# Side-chain choices in a minibinder for a (2Fe-2S)-binding protein

A protein surface that mixes exposed strands, nonpolar patches and charged loops poses a chemical problem. Covering nonpolar atoms is generally favorable, but every polar group stripped of water needs a new partner. Here that surface belongs to a (2Fe-2S)-binding protein from Sphingomonadaceae, and the binder is an 89-residue minibinder.

Target sequence: MSDFSFTPVLPLADLAEGTAVPVAPRGEAVLLCMDEGVVYAIENRCSHLSESLASGKIKWGCIACPIHGARFDLATGEALSGPAKKTIRSFAVRIRDGMIEIASNI

Starting binder sequence: GSFIHRGWTVRREPGRLKDGRRATVYRVVSPDGIKRIEAYLRPSVSDPNTYFLIIFYYNGPYESMYLTYKVSSEREALRVLREFIDSLQ

Structure prediction before any mutation:
Amino acid sequence: MSDFSFTPVLPLADLAEGTAVPVAPRGEAVLLCMDEGVVYAIENRCSHLSESLASGKIKWGCIACPIHGARFDLATGEALSGPAKKTIRSFAVRIRDGMIEIASNI
Amino acid sequence: GSFIHRGWTVRREPGRLKDGRRATVYRVVSPDGIKRIEAYLRPSVSDPNTYFLIIFYYNGPYESMYLTYKVSSEREALRVLREFIDSLQ
Repeated sequence: MSDFSFTPVLPLADLAEGTAVPVAPRGEAVLLCMDEGVVYAIENRCSHLSESLASGKIKWGCIACPIHGARFDLATGEALSGPAKKTIRSFAVRIRDGMIEIASNI
Repeated sequence: GSFIHRGWTVRREPGRLKDGRRATVYRVVSPDGIKRIEAYLRPSVSDPNTYFLIIFYYNGPYESMYLTYKVSSEREALRVLREFIDSLQ
């Protein structure tokens, strides 16, 4: 475990399956995504034209940018298809005491 | 194969992601059987010299964690996995 600290950002109960919720810990644009019971945290910005991913469709471990359909892997932030080429950040997630927490050290 | 690291059992298996991509899977169990890790090592889509090690950790009902590391080899992935296990002590 690194010496980075986790910051609570959202109650787990407030993140529904198949949805995404934007949070801004320390001013950083982060998107929390629930897919098949797993919570992921990625940069809330498509690497194509810096569009928000908050209304993107979540399916099979990926999120699609709502503007041009660029798909990103939720676990790694990698651009999988569409116009985006650059990996977006992913963040470590801890769920403890009913809270989603993230760390920015990845 | 399998090995022991500080009393934790690590089993290496082939596996697949939900989208059909192949991965190496490490299934890890603590000495008392309460904590477990499922770690996935898979190649980067965009960089042929890069892999991602994706760690899912579970401590019974008390907590869970998900982390992703960028690594250059299975050897580096196993070093990272062992360091993660060490951090849980």

All structures and outcomes here are computed, with nothing measured in a laboratory. Each mutant is made from, and compared with, the best design so far, called the parent.

## M to Y at position 65

Changing M to Y at position 65 is predicted to diminish binding. On binder strand 6, M65 lies against target M1, F6 and R94, whereas tyrosine keeps only R94. A broad, rigid ring may fit this spot less well than an aliphatic chain. The starting design remains the parent.

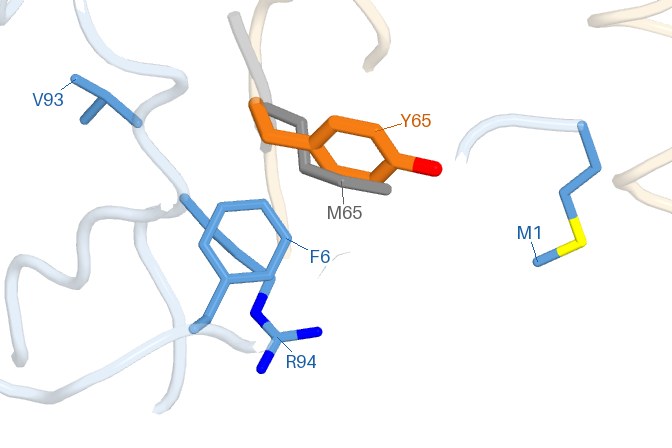
M to Y at position 65, with the old side chain gray, the new one orange, and target M1, F6, V93 and R94 blue. The close-ups each come from a single predicted structure, whose polar contacts are dashed; the text counts only contacts that most of the models share.

## R to H at position 42

Predicted affinity rises with R to H at position 42. On binder strand 4, R42 forms a salt bridge with target D73, while histidine only grazes target D73 and T76. The gain may be indirect: binder R21 already pairs with D73, and binder K18 now reaches target D35 and W60. This mutant becomes the parent.

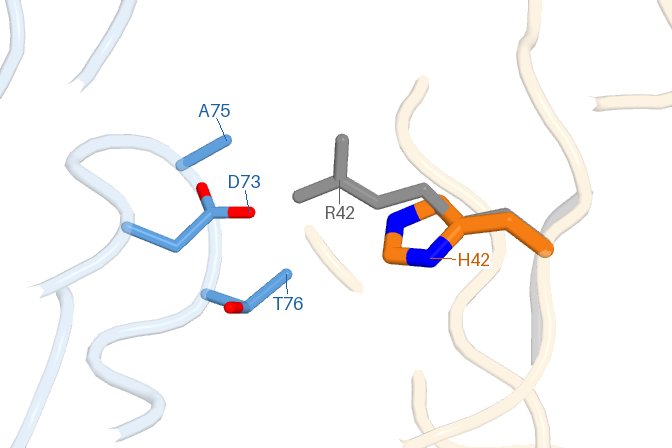
R to H at position 42, beside target D73, A75 and T76.

## Y to F at position 69

The edit Y to F at position 69 leaves predicted binding about the same. Without its hydroxyl, this strand 6 ring goes from brushing target F4 to resting on target M1 and I106. New nonpolar contacts evidently need not bring a net gain, and the parent stays.

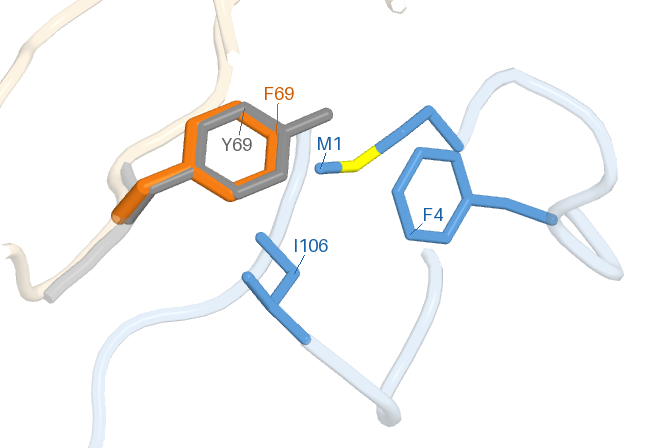
Y to F at position 69, near target M1, F4 and I106.

## S to M at position 64 and M to V at position 65

Together, S to M at position 64 and M to V at position 65 are computed to be neutral. Binder M64 keeps the backbone hydrogen bond to target I95 and adds packing there. Binder V65 stays on target R94 but trades target F6 for M1. These changes may offset each other, and neither edit is kept.

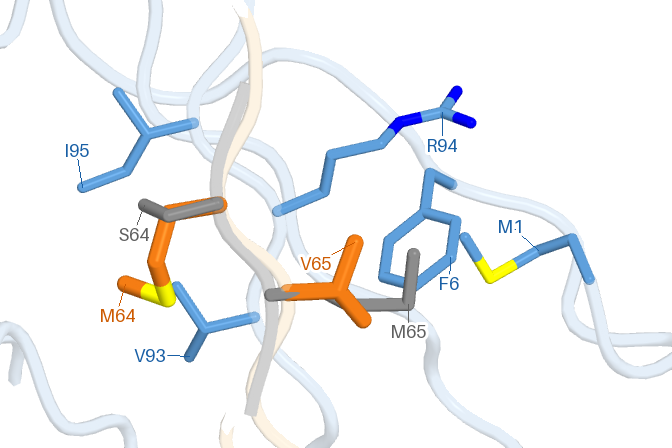
S to M at position 64 and M to V at position 65, with target M1, F6, R94 and I95.

## S to E at position 44 and E to V at position 63

Predicted affinity falls sharply with S to E at position 44 and E to V at position 63. Binder loop residue S44 hydrogen-bonds to target E78; glutamate instead puts like charges together, and binder S46 loses its bonds to E78. On strand 6, position 63 shifts from target R96 to V38. Repulsion is a plausible cause, though the edits are not separated. Both are discarded.

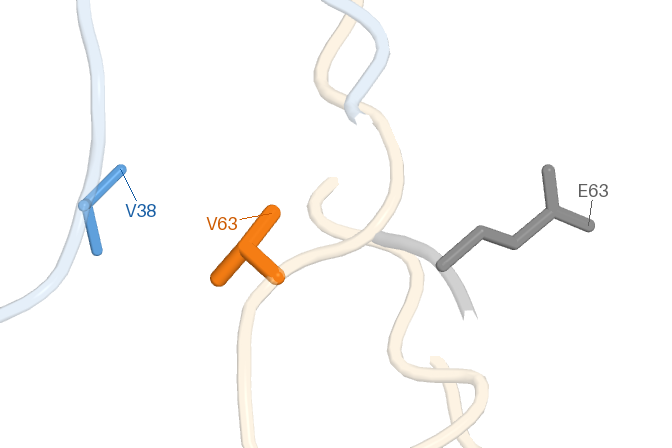
E to V at position 63 near target V38, with the old binder laid onto the new pose.

## V to P at position 45

The edit V to P at position 45 is expected to hurt greatly. Binder V45, in the same loop, makes a backbone hydrogen bond to target E78. Proline still touches E78, but the bond disappears, probably because proline has no amide hydrogen to donate. The parent keeps valine.

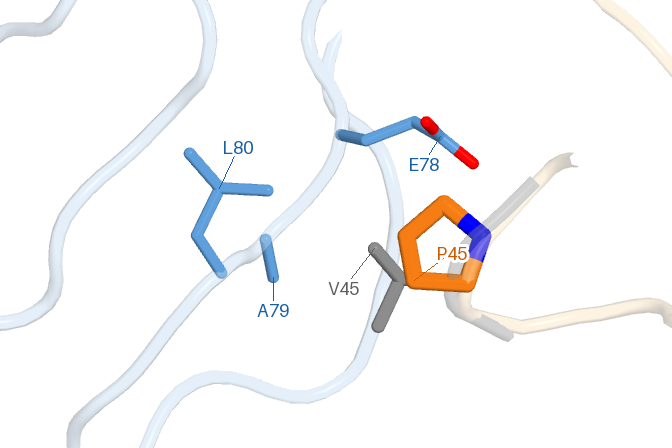
V to P at position 45, beside target E78, A79 and L80.

## M to I at position 65 and S to W at position 87

Combining M to I at position 65 with S to W at position 87 makes little predicted difference. Binder I65 holds target R94 but loses F6, while W87 on the binder helix covers target M1 and F4, where serine scarcely reaches M1. The added packing may balance the loss. Neither edit carries forward.

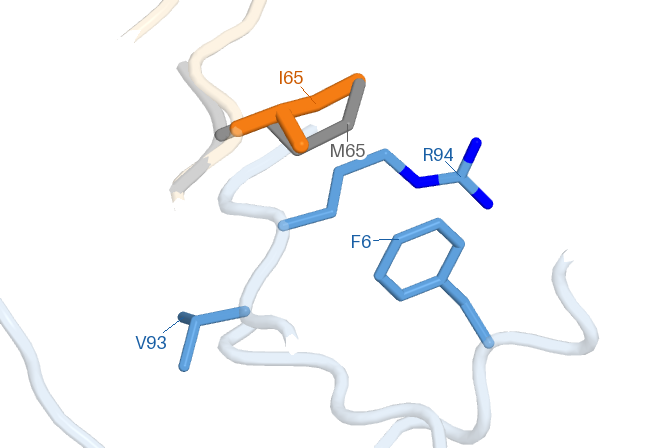
M to I at position 65, with target F6, V93 and R94.

## F to S at position 52 and I to L at position 54

Predicted affinity holds steady with F to S at position 52 and I to L at position 54. On binder strand 5, serine gives up most of the ring's contact with target T76 and E78, and leucine keeps target A75 but loses T76. This packing appears fairly dispensable. The parent is unchanged.

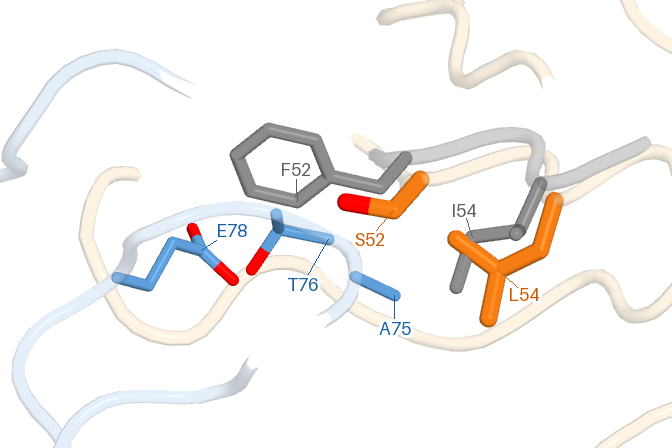
F to S at position 52 and I to L at position 54, facing target A75, T76 and E78.

## F to L at position 56 and Y to F at position 69

The pair F to L at position 56 and Y to F at position 69 is predicted to boost binding. On binder strand 5, L56 keeps target V38 and releases Y40. Binder F69 settles against target M1 and F4, binder T68 gains a backbone hydrogen bond to target N105, and binder F84 meets target M1.

Since F69 alone is neutral in this parent, the benefit probably comes from L56 or from the combination. Both edits join H42 in the new parent.

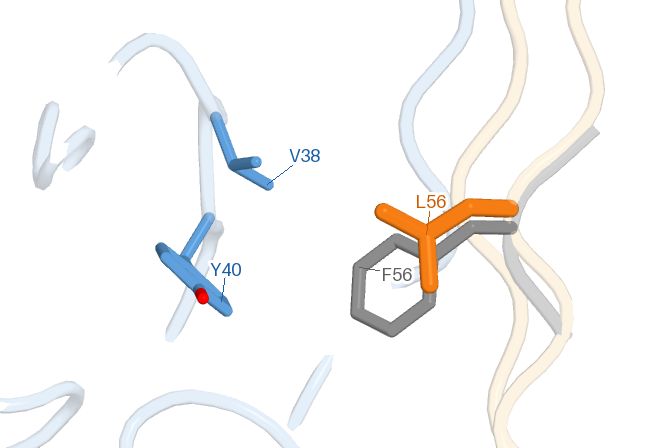
F to L at position 56, beside target V38 and Y40.

## S to T at position 64

With S to T at position 64, computed binding hardly moves. Either residue pairs with target I95 through the backbone, which probably explains the tolerance. Binder E63 gains salt bridges to target R94 and R96 without evident benefit, and the parent retains serine.

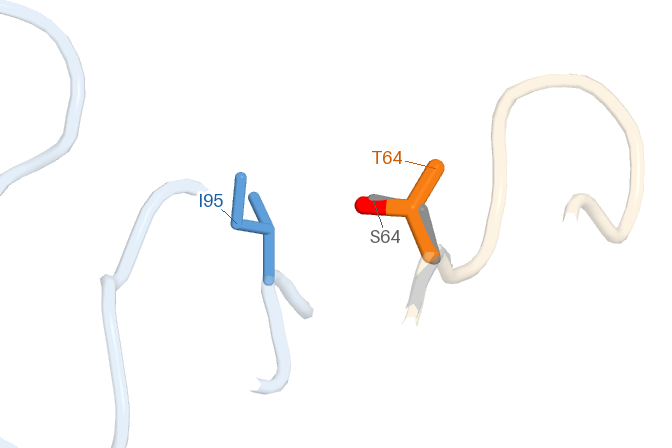
S to T at position 64, next to target I95.

## K to N at position 18 and F to M at position 84

The mutant with K to N at position 18 and F to M at position 84 is computed to be unfavorable. Binder loop residue K18 forms a salt bridge with target D35, hydrogen-bonds to its backbone and to Y40, and lies along E36, W60 and G61. Short, neutral asparagine keeps only W60. On the helix, binder M84 largely loses target M1. Either loss could matter, and both edits are dropped.

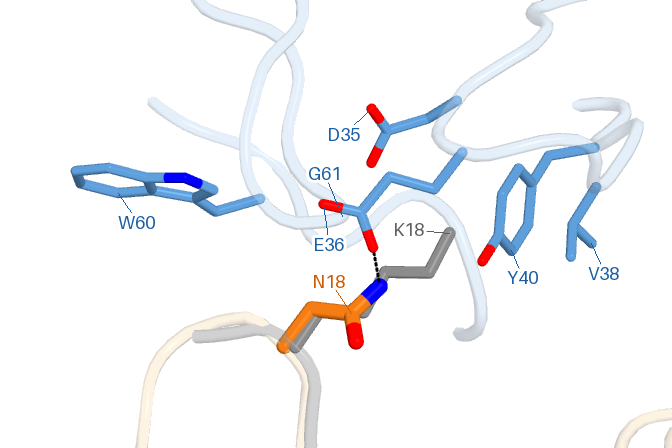
K to N at position 18, among target D35, E36, Y40, W60 and G61.

## S to H at position 44

Changing S to H at position 44 is expected to hurt. Histidine still hydrogen-bonds to target E78 and also presses against it, but binder S46 loses its bonds to E78 and binder V45 leaves target L80. The bulky ring may crowd the loop, although the contacts do not establish this. Serine stays.

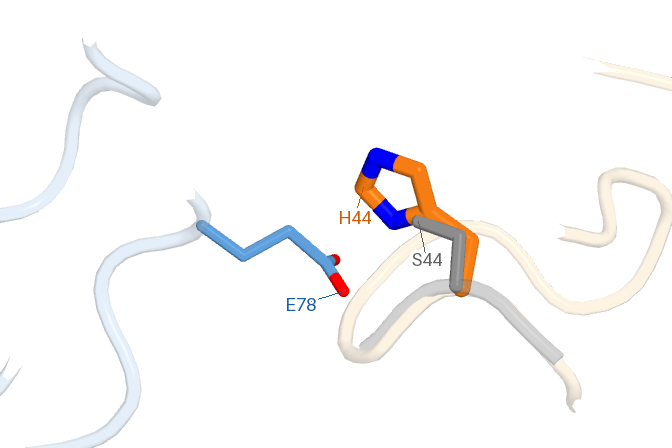
S to H at position 44, beside target E78.

## V to P at position 45 alongside L56 and F69

In the current parent, V to P at position 45 is predicted to diminish binding. Proline loses the backbone bond to target E78 and contact with target L80, and binder S46 loses its own backbone bond to E78. A penalty in both backgrounds supports a role for the amide hydrogen. The edit is set aside.

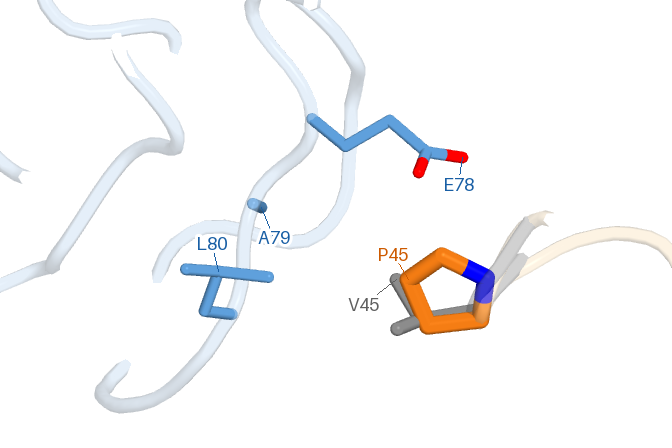
V to P at position 45, with target E78, A79 and L80.

## K to R at position 18 and R to I at position 21

Predicted affinity falls with K to R at position 18 and R to I at position 21. Binder R18 exchanges lysine's network for a salt bridge with target E36. On strand 3, isoleucine loses the bridge to target D73, which now lies near acidic binder D19. Both edits plausibly worsen charge pairing, so neither can take sole blame. The parent stands.

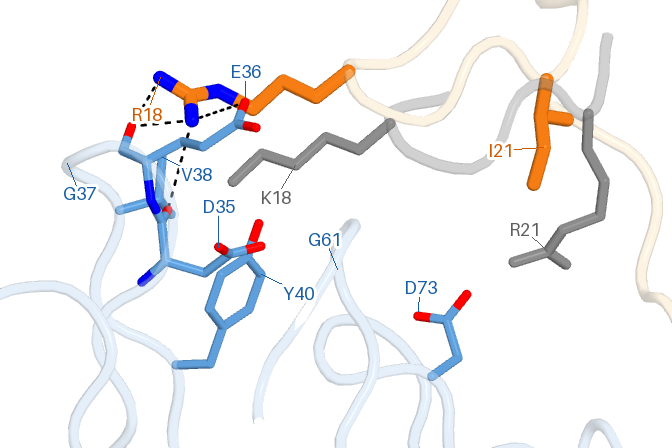
K to R at position 18 and R to I at position 21, with target D35, E36, Y40 and D73.

## I to V at position 54

Trimming I to V at position 54 has no clear effect on predicted binding. Both side chains rest on target A75, suggesting that the smaller branched residue suffices. The parent keeps isoleucine.

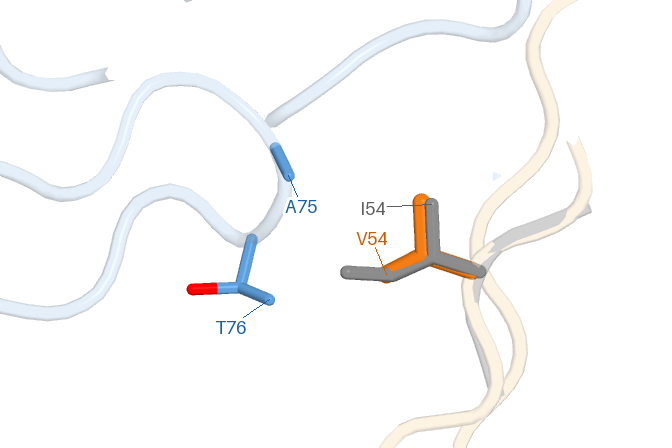
I to V at position 54, facing target A75 and T76.

## R to V at position 21 and S to V at position 64

Together, R to V at position 21 and S to V at position 64 are computed to be strongly unfavorable. Binder V21 cannot bridge to target D73, and binder K18 slips off target W60 and G61. Binder V64 preserves the backbone bond to target I95. Because other mutants tolerate threonine or methionine at position 64, losing R21 is the likelier cause, though it is not isolated. Neither edit is kept.

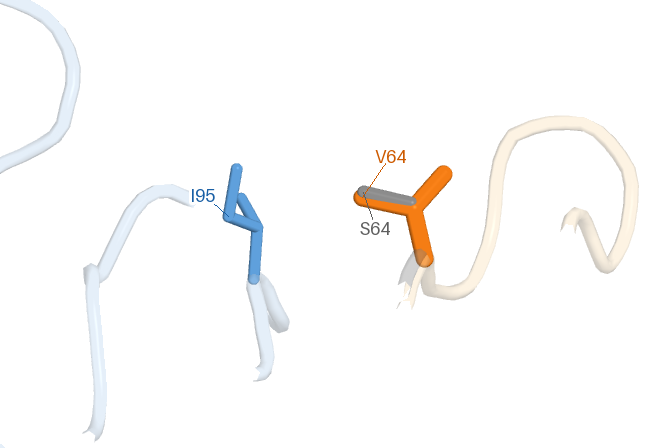
S to V at position 64, next to target I95.

## K to E at position 18 and S to A at position 87

Pairing K to E at position 18 with S to A at position 87 is expected to hurt. Binder E18 still lies against target E36, W60 and G61, but brings negative charge beside target D35 and E36. Binder A87 gives up only faint contact with target M1 and S2, although binder F69 and F84 also leave M1. Charge reversal seems the main problem, and the parent is retained.

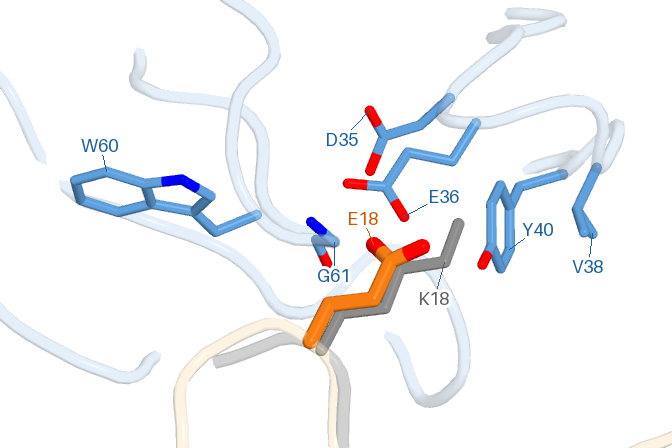
K to E at position 18, among target D35, E36, Y40, W60 and G61.

## Y to V at position 66

The edit Y to V at position 66 is computed to be favorable. On binder strand 6, tyrosine touches target V38, Y40 and A75. Valine keeps only the Y40 packing, along with the backbone bond to target V93. The contacts do not explain the gain, though valine's preference for strand geometry may contribute. This mutant becomes the parent.

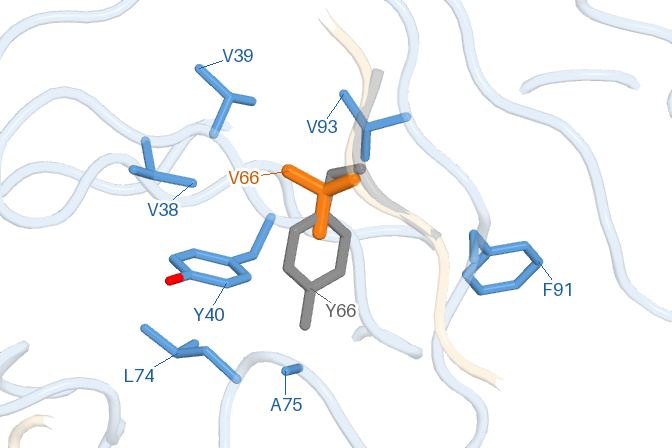
Y to V at position 66, with target V38, Y40, A75 and V93.

## S to N at position 44 and Y to R at position 58

Predicted affinity is about level with S to N at position 44 and Y to R at position 58. Binder N44 loses the hydrogen bond to target E78, and R58 on strand 5 gives up a faint contact with target V38. Binder V45 and S46 lose the same contacts as in the H44 mutant, so those losses need not carry a penalty. A new salt bridge from binder R21 to target E78 may compensate. Neither edit is adopted.

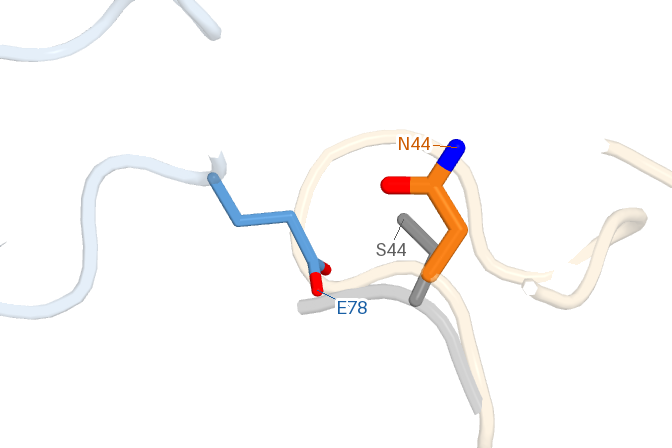
S to N at position 44, beside target E78.

## The resulting design and what the target favors

The best design carries R to H at position 42, F to L at position 56, Y to V at position 66 and Y to F at position 69. Its predicted binding is far better than that of the start, and its interface is modelled with confidence.

Final binder sequence: GSFIHRGWTVRREPGRLKDGRRATVYRVVSPDGIKRIEAYLHPSVSDPNTYFLIILYYNGPYESMVLTFKVSSEREALRVLREFIDSLQ

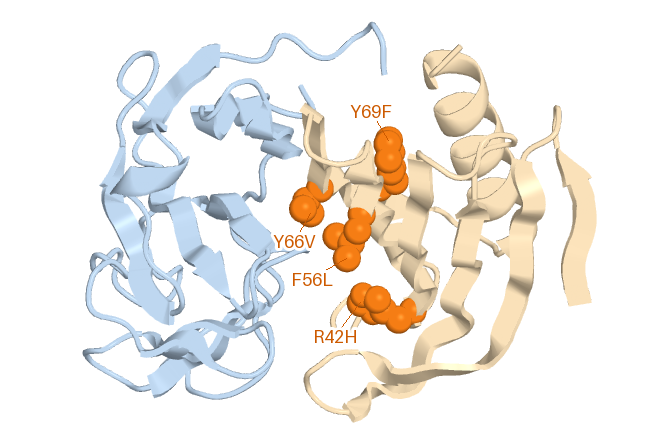
The whole final complex, with the target pale blue, the binder pale orange and side chains that differ from the start as orange spheres.

The predictions favor a binder that complements the target's acidic groups. That means lysine at position 18 for target D35 and arginine at position 21 for target D73, although the evidence for both comes from paired edits. Target E78 suits the small hydroxyl side chains and backbone donors of binder S44, V45 and S46.

Binder strand 6 carries the backbone pairing, with positions 64 and 66 bonded to target I95 and V93. Around it, the predictions favor modest aliphatic side chains: valine at 66, methionine at 65, and leucine at 56 together with phenylalanine at 69. Histidine is preferred to arginine at binder position 42, while positions 52, 54 and 64 appear more permissive.

The binder edits to avoid, on these predictions, are proline at 45, histidine at 44 and tyrosine at 65, and probably also glutamate at 18 or 44 and nonpolar replacements at 21. Matched charges and available backbone hydrogen bonds appear to count for more here than sheer contact area.